# Varying a minibinder against a hemerythrin-like protein

The target, a hemerythrin-like domain-containing protein from Gammaproteobacteria: MNPLIQRLNLEHKRLARLLDLLQRLVDRFGEGNEPDFELLCEMLEYMEFYADQVHHKTEDLIFERLLALDVEKRDVLDTLMHQHRQISQINRRFRRSLEGIVNEEVLRREEVEIQGRELIAALRQHMDLEEREAFPVALDCLADADWAAIEDAAPDASDPVFVVPDTARFLNLYRELGHQADPSAGA

The starting minibinder, 67 residues long: EEPIRFSPEGARLLLSYYIRRLKWKVDNGIITREEAEERFQGLARRFKRVLPYEDMRRMYDDILSAN

Co-folded model of the target and the binder:
């Protein structure tokens, strides 16, 4: 298994735990309780600044190289890169909706539930498609020189929740996910 | 359809989230202390219906002065 694919799979497990937490937050909105807006904002900030800017950017380098090699699966690779843009847009829209509460705008519980469910579904389906269709092709088709070039070009940033905790920004998210024992932490 | 509303305590926590980002940006040289103050004034105008200004000012001063 190539080390970069191992890292990306580990990051998918971490994102799955984040999505499970997001699911619980969204479900609790339907119970009439005040949402934990601080934790939710931290989650969406992590999604923008690590998942989108580091994880998906790294994957796009892999997919762009596969497209340059003209491998079978062009339609799937194009779909996956489009999904990265869609997920980024969903996440940014959700962040703007939450910021709208500060501007005396009324945010409906149903709107939070819809946007949360949209993000969860999009990212879960996206990761499943990558793991089933793209990562195996990358392992089969990319040579050692390709992997080295991708790693040289990839964003050089540590995960601020799971690897090098940034408690100035992500204290609550770290306490919920990064501090706790995690099956993927031993892998 | 029920809108989401802040309690005063919830509003304080959310404001703390935004002020911590201002401090982080100042500490990392992304914005100046003067720009942080300007952005804080914008935040304070948005929260004024839920929190007294003096509470928000105290929170900002406490967070920005922390090391």
């Amino acid at each position: 298994m190539n080390p970069l694919i191992q890292r990306l799979n580990l990051e998918h497990k971490r994102l799955a735990r984040l999505l499970d937490l997001l699911q619980r937050l969204v479900d609790r909105f339907g119970e009439g309780n005040e949402p934990d807006f601080e934790l939710l904002c931290e989650m969406l900030e992590y999604m923008e600044f690590y998942a989108d800017q580091v994880h998906h950017k790294t994957e796009d380098l892999i997919f762009e190289r596969l497209l340059a090699l003209d491998v079978e699966k062009r339609d799937v690779l194009d779909t996956l890169m489009h999904q990265h843009r869609q997920i980024s847009q969903i996440n940014r829209r959700f962040r703007r909706s939450l910021e709208g509460i500060v501007n005396e705008e009324v945010l409906r519980r149903e709107e939070v539930e819809i946007q949360g469910r949209e993000l969860i579904a999009a990212l879960r389906q996206h990761m499943d498609l990558e793991e089933r269709e793209a990562f195996p092709v990358a392992l089969d088709c990319l040579a050692d020189a390709d992997w080295a070039a991708i790693e040289d070009a990839a964003p050089d940033a540590s995960d601020p929740v799971f690897v090098v905790p940034d408690t100035a920004r992500f204290l609550n998210l770290y306490r919920e996910l990064g501090h706790q024992a995690d099956p993927s932490a031993g892998a | 359809e029920e809108p989401i509303r802040f309690s005063p305590e919830g509003a304080r926590l959310l404001l703390s989230y935004y002020i911590r980002r201002l401090k982080w940006k100042v500490d990392n040289g992304i914005i100046t202390r003067e720009e942080a103050e300007e952005r804080f004034q914008g935040l304070a105008r948005r929260f004024k219906r839920v929190l007294p200004y003096e509470d928000m000012r105290r929170m900002y001063d406490d967070i920005l002065s922390a090391n």

The site on the target combined an acidic stretch of helix (Glu38, Glu42, Glu45), a hydrophobic patch (Phe37, Ile101, Val102, Leu107) and a segment around Arg169. The binder's first helix faced the acids and Arg169, its N-terminal loop ran along target residues 106 to 109, and its second helix reached Val102 and Asn103.

All structures and outcomes here were computed, and nothing was measured in a lab. Each mutant was compared with the reference, the best design up to that point, beginning with the starting sequence.

## Arginine 5 to asparagine, leucine 14 to phenylalanine, tyrosine 17 to arginine

This mutant scored far below the reference and could not be placed reliably on the target. Binder Arg5 had only grazed the target, but Leu14 had rested on target Phe37, and Tyr17 had covered target Glu38, Cys41 and Glu42 while hydrogen bonding to Glu45. Disturbing either helix position could account for the drop.

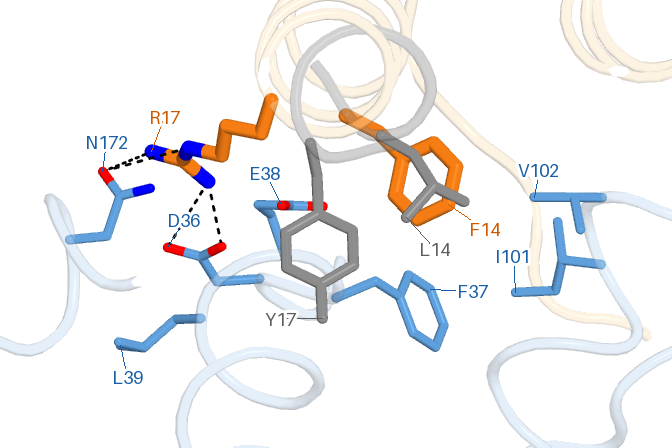
Tyrosine 17 to arginine and leucine 14 to phenylalanine near target Phe37, Glu38 and Val102, with old side chains gray, new ones orange and target residues blue. These views use one predicted model apiece and draw its polar contacts as dashes; the discussion ignores those that don't recur across predictions.

## Glutamate 2 to arginine, arginine 20 to asparagine, arginine 49 to asparagine

Together these were predicted to be deleterious, leaving the binding mode uncertain. Binder Glu2 had bonded to target Arg109 through its backbone, and Arg49 had no consistent partner. The likeliest cost was losing Arg20, since short, neutral asparagine cannot reproduce its salt bridges to target Glu38 and Glu42.

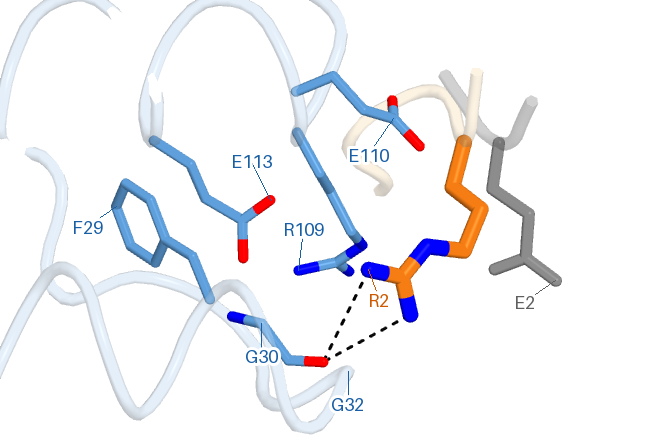
Glutamate 2 to arginine, beside target Arg109, Glu110 and Glu113.

## Glutamate 2 to serine, tryptophan 24 to glutamate

The modelled interaction got much weaker, and no dependable complex emerged. Binder Trp24 had lain against target Arg169. Glutamate might seem a natural partner for arginine, but it removes a broad ring and adds negative charge near an acidic surface. The serine's share was not separated out.

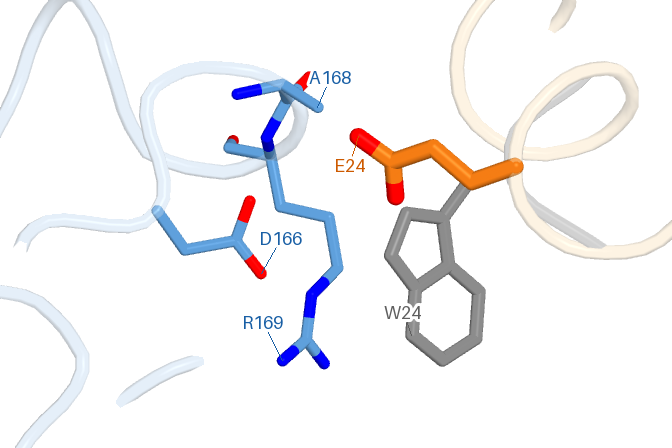
Tryptophan 24 to glutamate, laid onto the reference pose near target Asp166, Ala168 and Arg169.

## Leucine 13 to phenylalanine

Predicted affinity was far lower with phenylalanine here, and the binder's placement became unclear. Leu13 had only brushed target Glu38, so its contacts do not explain a loss this large.

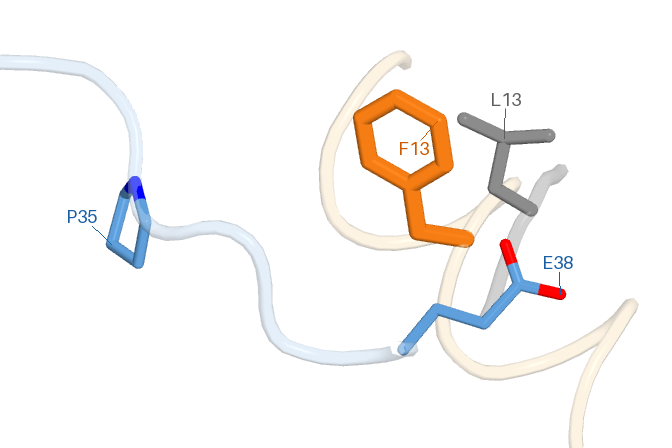
Leucine 13 to phenylalanine, with target Pro35 and Glu38.

## Proline 3 to threonine, arginine 21 to methionine, arginine 46 to lysine

By the model, this mutant was less likely to bind, and its new contacts were unresolved. In the reference, Pro3 touched target Val106, Arg21 formed a salt bridge with target Glu45, and Arg46 hydrogen bonded to target Asn103. With separate parts of the interface changed at once, no single mutation could be blamed.

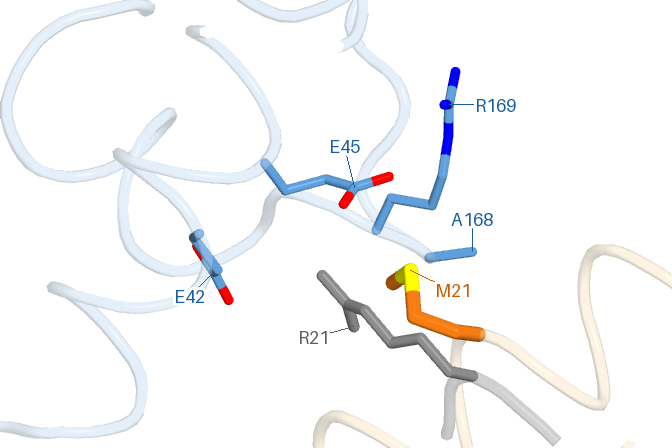
Arginine 21 to methionine, near target Glu42, Glu45 and Arg169.

## Glutamate 1 to tryptophan, tyrosine 17 to histidine

The pair was predicted to be strongly deleterious and gave no trustworthy pose. Binder Glu1 had leaned on target Arg108. Histidine kept a ring at position 17, but it is shorter than tyrosine and may have failed to span the distance to target Glu45.

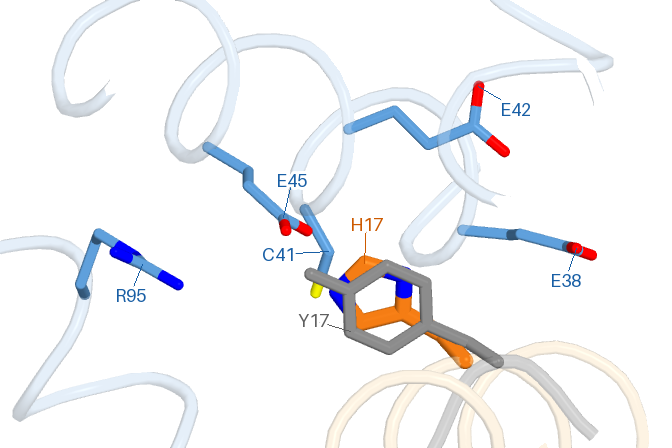
Tyrosine 17 to histidine, among target Glu38, Cys41, Glu42 and Glu45.

## Tyrosine 17 to methionine, arginine 20 to phenylalanine

These mutations scored far below the reference, with no settled arrangement on the target. Both replaced hydrogen bond donors with hydrophobic groups, which probably left the target's Glu38, Glu42 and Glu45 short of polar partners.

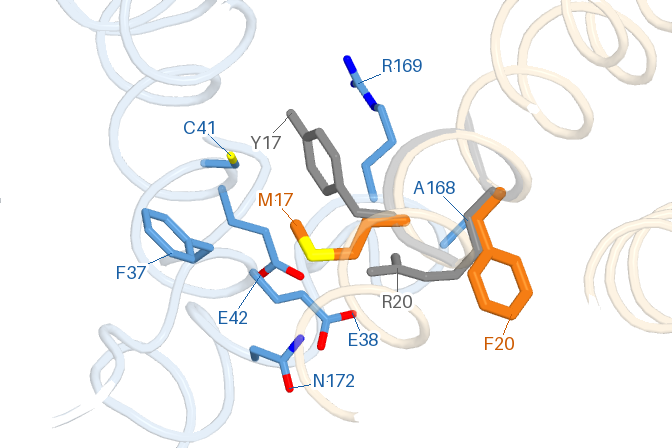
Tyrosine 17 to methionine and arginine 20 to phenylalanine, laid onto the reference pose near target Glu38, Cys41, Glu42 and Ala168.

## Glutamate 1 to serine, arginine 21 to glutamine, tryptophan 24 to tyrosine

Predicted affinity was lower for this combination, and the pose was too uncertain to read. Binder Arg21 and Trp24 had both contacted target Arg169. Changing them together, while removing the charge that paired with target Glu45, may have loosened that end of the helix.

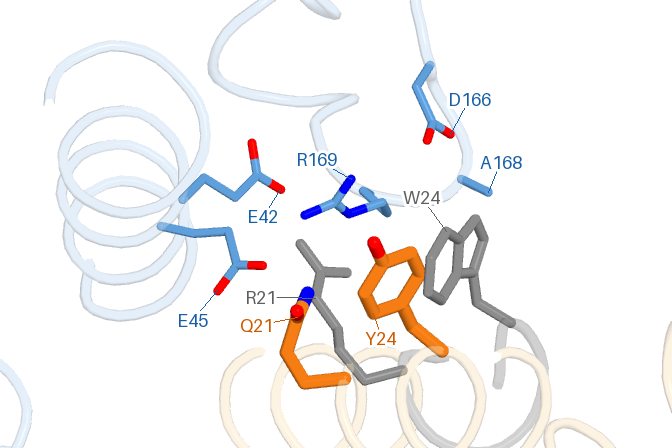
Arginine 21 to glutamine and tryptophan 24 to tyrosine, near target Glu45, Ala168 and Arg169.

## Arginine 21 to asparagine, phenylalanine 47 to aspartate

Here the modelled interaction became far weaker and lost its defined geometry. Besides giving up the salt bridge to target Glu45, the mutant put a charge where binder Phe47 had met target Val102, probably a poor match for that hydrophobic surface. The starting design remained the reference.

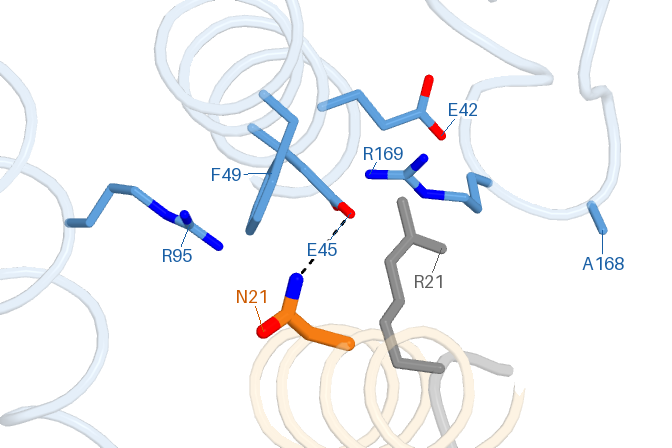
Arginine 21 to asparagine, with target Glu45, Arg95 and Arg169.

## Serine 16 to arginine

Arginine here was predicted to be strongly beneficial, and the mutant became the reference. Ser16, on the binder's first helix, had made no lasting contact. The longer arginine lay against target Glu38 and formed a salt bridge with it, apparently adding a partner for the acidic stretch at a previously idle position.

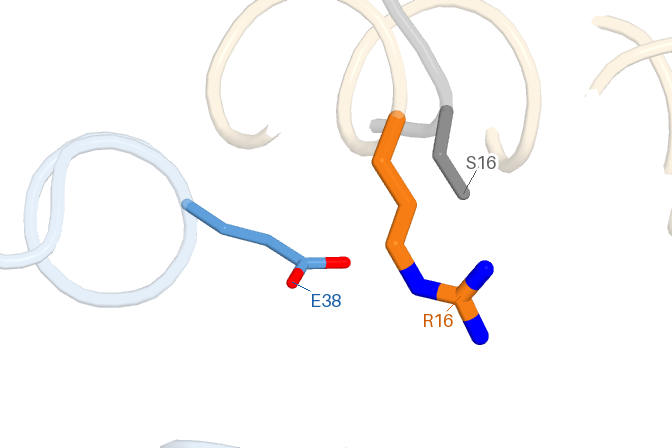
Serine 16 to arginine, beside target Glu38.

## Glutamate 1 to serine, isoleucine 4 to tyrosine

This mutant scored above the reference, and both mutations were carried forward. Binder Ser1 traded a salt bridge with target Arg108 for hydrogen bonds to Arg108 and Glu110. Tyr4 kept isoleucine's backbone bond to target Leu107, extended the packing to Phe29, Glu34 and Phe37, and hydrogen bonded to Glu34.

A ring with a polar tip plausibly suits that mixed surface, although neither mutation was tested alone. Contacts also shifted elsewhere: target Val102 lost binder Leu14 and Phe47 and gained Leu43.

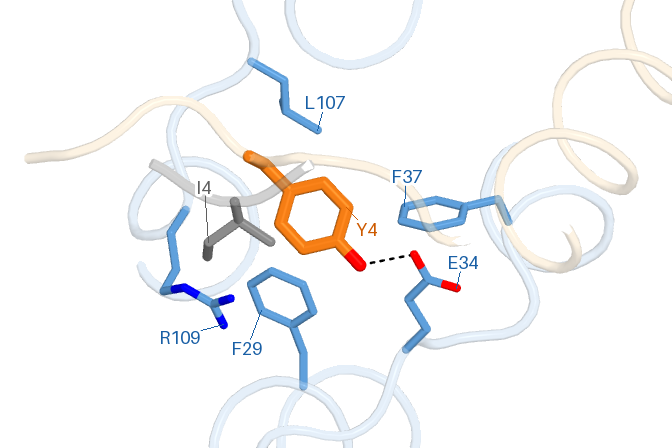
Isoleucine 4 to tyrosine, among target Phe29, Glu34, Phe37 and Leu107.

## Arginine 21 to methionine

On its own, this mutation was predicted to be roughly neutral, and it was not kept. Methionine gave up the salt bridge to target Glu45 and the hydrogen bond to Arg169's backbone, merely skimming Ala168 and Arg169. Binder Tyr17 also lost a bond to target Arg95. Those interactions seemed dispensable, at least in this reference.

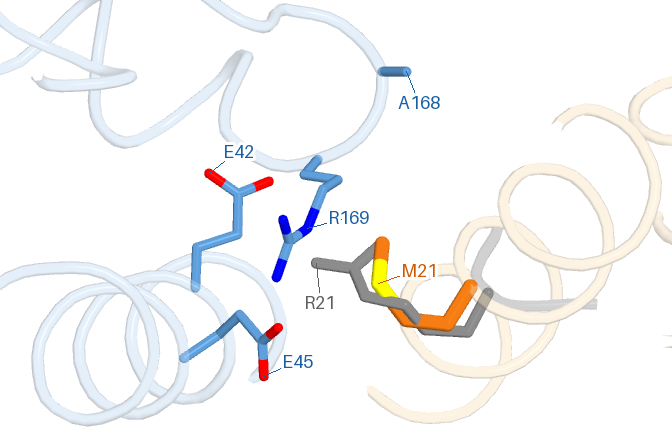
Arginine 21 to methionine, with target Glu45, Ala168 and Arg169.

## Tyrosine 17 to valine

Valine made the design far less likely to bind, by the model, and no convincing pose remained. Binder Tyr17 had stretched across target Glu38, Cys41 and Glu42 to hydrogen bond with Glu45 and Arg95. Small, nonpolar valine presumably could supply neither the coverage nor the bonds.

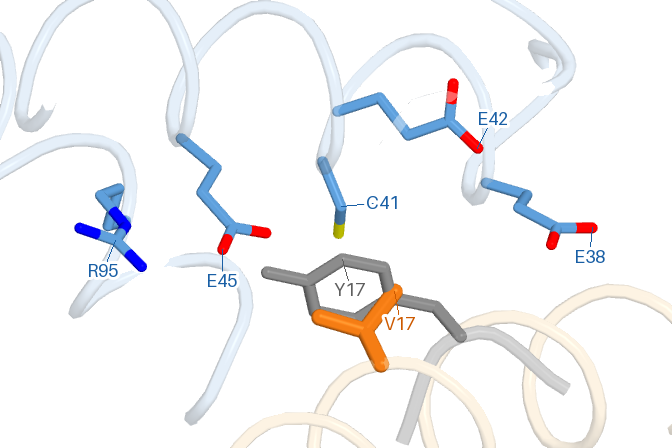
Tyrosine 17 to valine, facing target Cys41, Glu45 and Arg95.

## Phenylalanine 6 to isoleucine, tyrosine 18 to leucine, tryptophan 24 to tyrosine

Predicted affinity was higher with this set, which became the reference. Binder Ile6 still touched target Phe37 and Ile101, but no longer Leu107. Leu18 stayed against target Glu99, losing Val102 and a hydrogen bond to Leu98's backbone. Tyr24 took over tryptophan's place on target Arg169.

Elsewhere, binder Tyr4 moved from target Leu107 toward Ile101 in its packing, and binder Arg46 bonded to the backbone of target Glu99. The smaller side chains may have let the interface settle differently, but the contacts do not single out a cause.

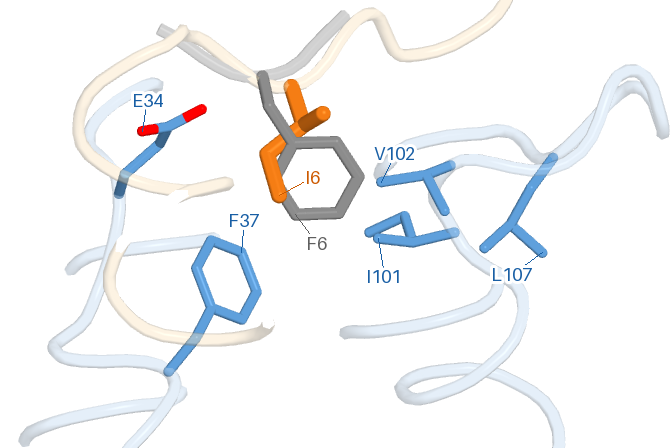
Phenylalanine 6 to isoleucine, near target Phe37, Ile101 and Leu107.

## Arginine 5 to lysine, arginine 49 to asparagine

The mutant scored about level with the reference, which stayed in place. Binder Lys5, like the arginine before it, hardly met target Glu34. Asn49 dropped the salt bridge that Arg49 had by then formed with target Glu104, suggesting that this loop contact contributed little.

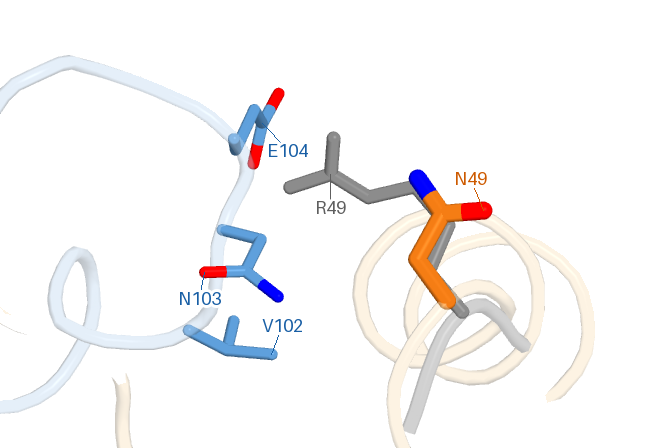
Arginine 49 to asparagine, beside target Val102, Asn103 and Glu104.

## Tyrosine 17 to arginine

The modelled interaction got much weaker with arginine, so tyrosine was retained. Binder Arg17 still lay across target Glu38, Cys41 and Glu42, and even formed salt bridges with Glu42 and Glu45. However, tyrosine's bond to target Arg95 disappeared, binder Arg20 lost its bonds to target Glu42 and Ala168, and binder Arg21 came close to the like-charged Arg95 while pairing with target Glu99. The added arginine may have competed with its neighbours for the same acids.

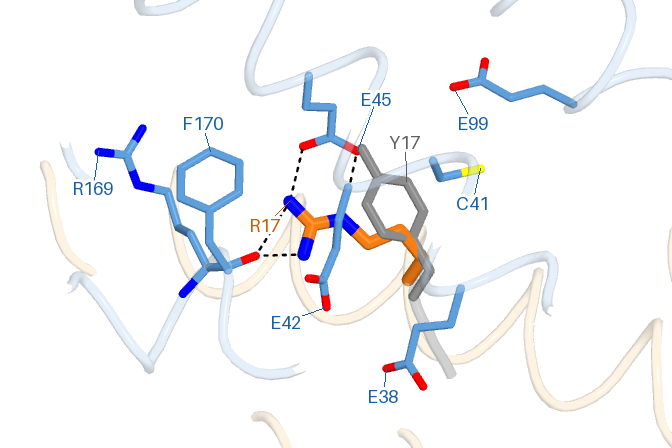
Tyrosine 17 to arginine, among target Glu38, Glu42, Glu45 and Arg169.

## The final design and what the target favors

The best design overall: SEPYRISPEGARLLLRYLIRRLKYKVDNGIITREEAEERFQGLARRFKRVLPYEDMRRMYDDILSAN

It scored far above the start and had a confidently predicted interface. It differed by carrying Ser1, Tyr4, Ile6, Arg16, Leu18 and Tyr24.

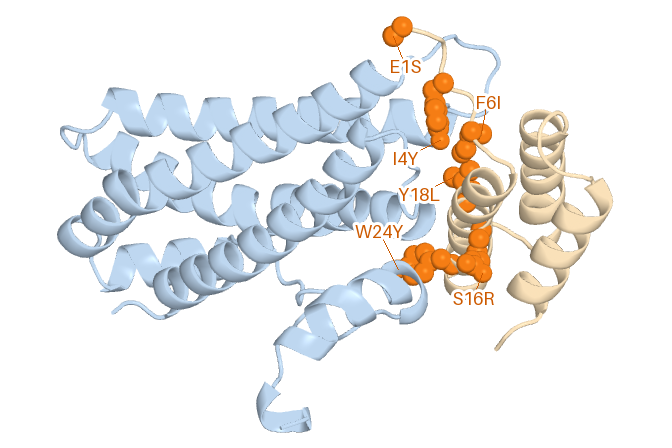
The final complex, with the target pale blue, the binder pale orange and side chains that differ from the start as orange spheres.

The predictions favored a binder helix that meets the target's acidic stretch with tyrosine at position 17, flanked by arginines at 16 and 20. Single mutations supported Arg16 and Tyr17, whereas the case for Arg20 rested on its contacts and on combined mutants. Salt bridges were not equally valuable, as those from binder Arg21 and Arg49 could each go with little predicted change.

In the binder's N-terminal loop, the favored combinations put tyrosine at 4 and a hydrophobic residue at 6 against target Phe37 and Ile101. They also kept aromatic rings at binder positions 24 and 47, against target Arg169 and Val102 respectively, though none of these was tested alone.

The predictions argued against phenylalanine at binder position 13 and, less directly, against acidic residues at 24 or 47. Above all, they disfavored replacing Tyr17: every mutant lacking it scored far lower, even when the replacement's charge complemented the target.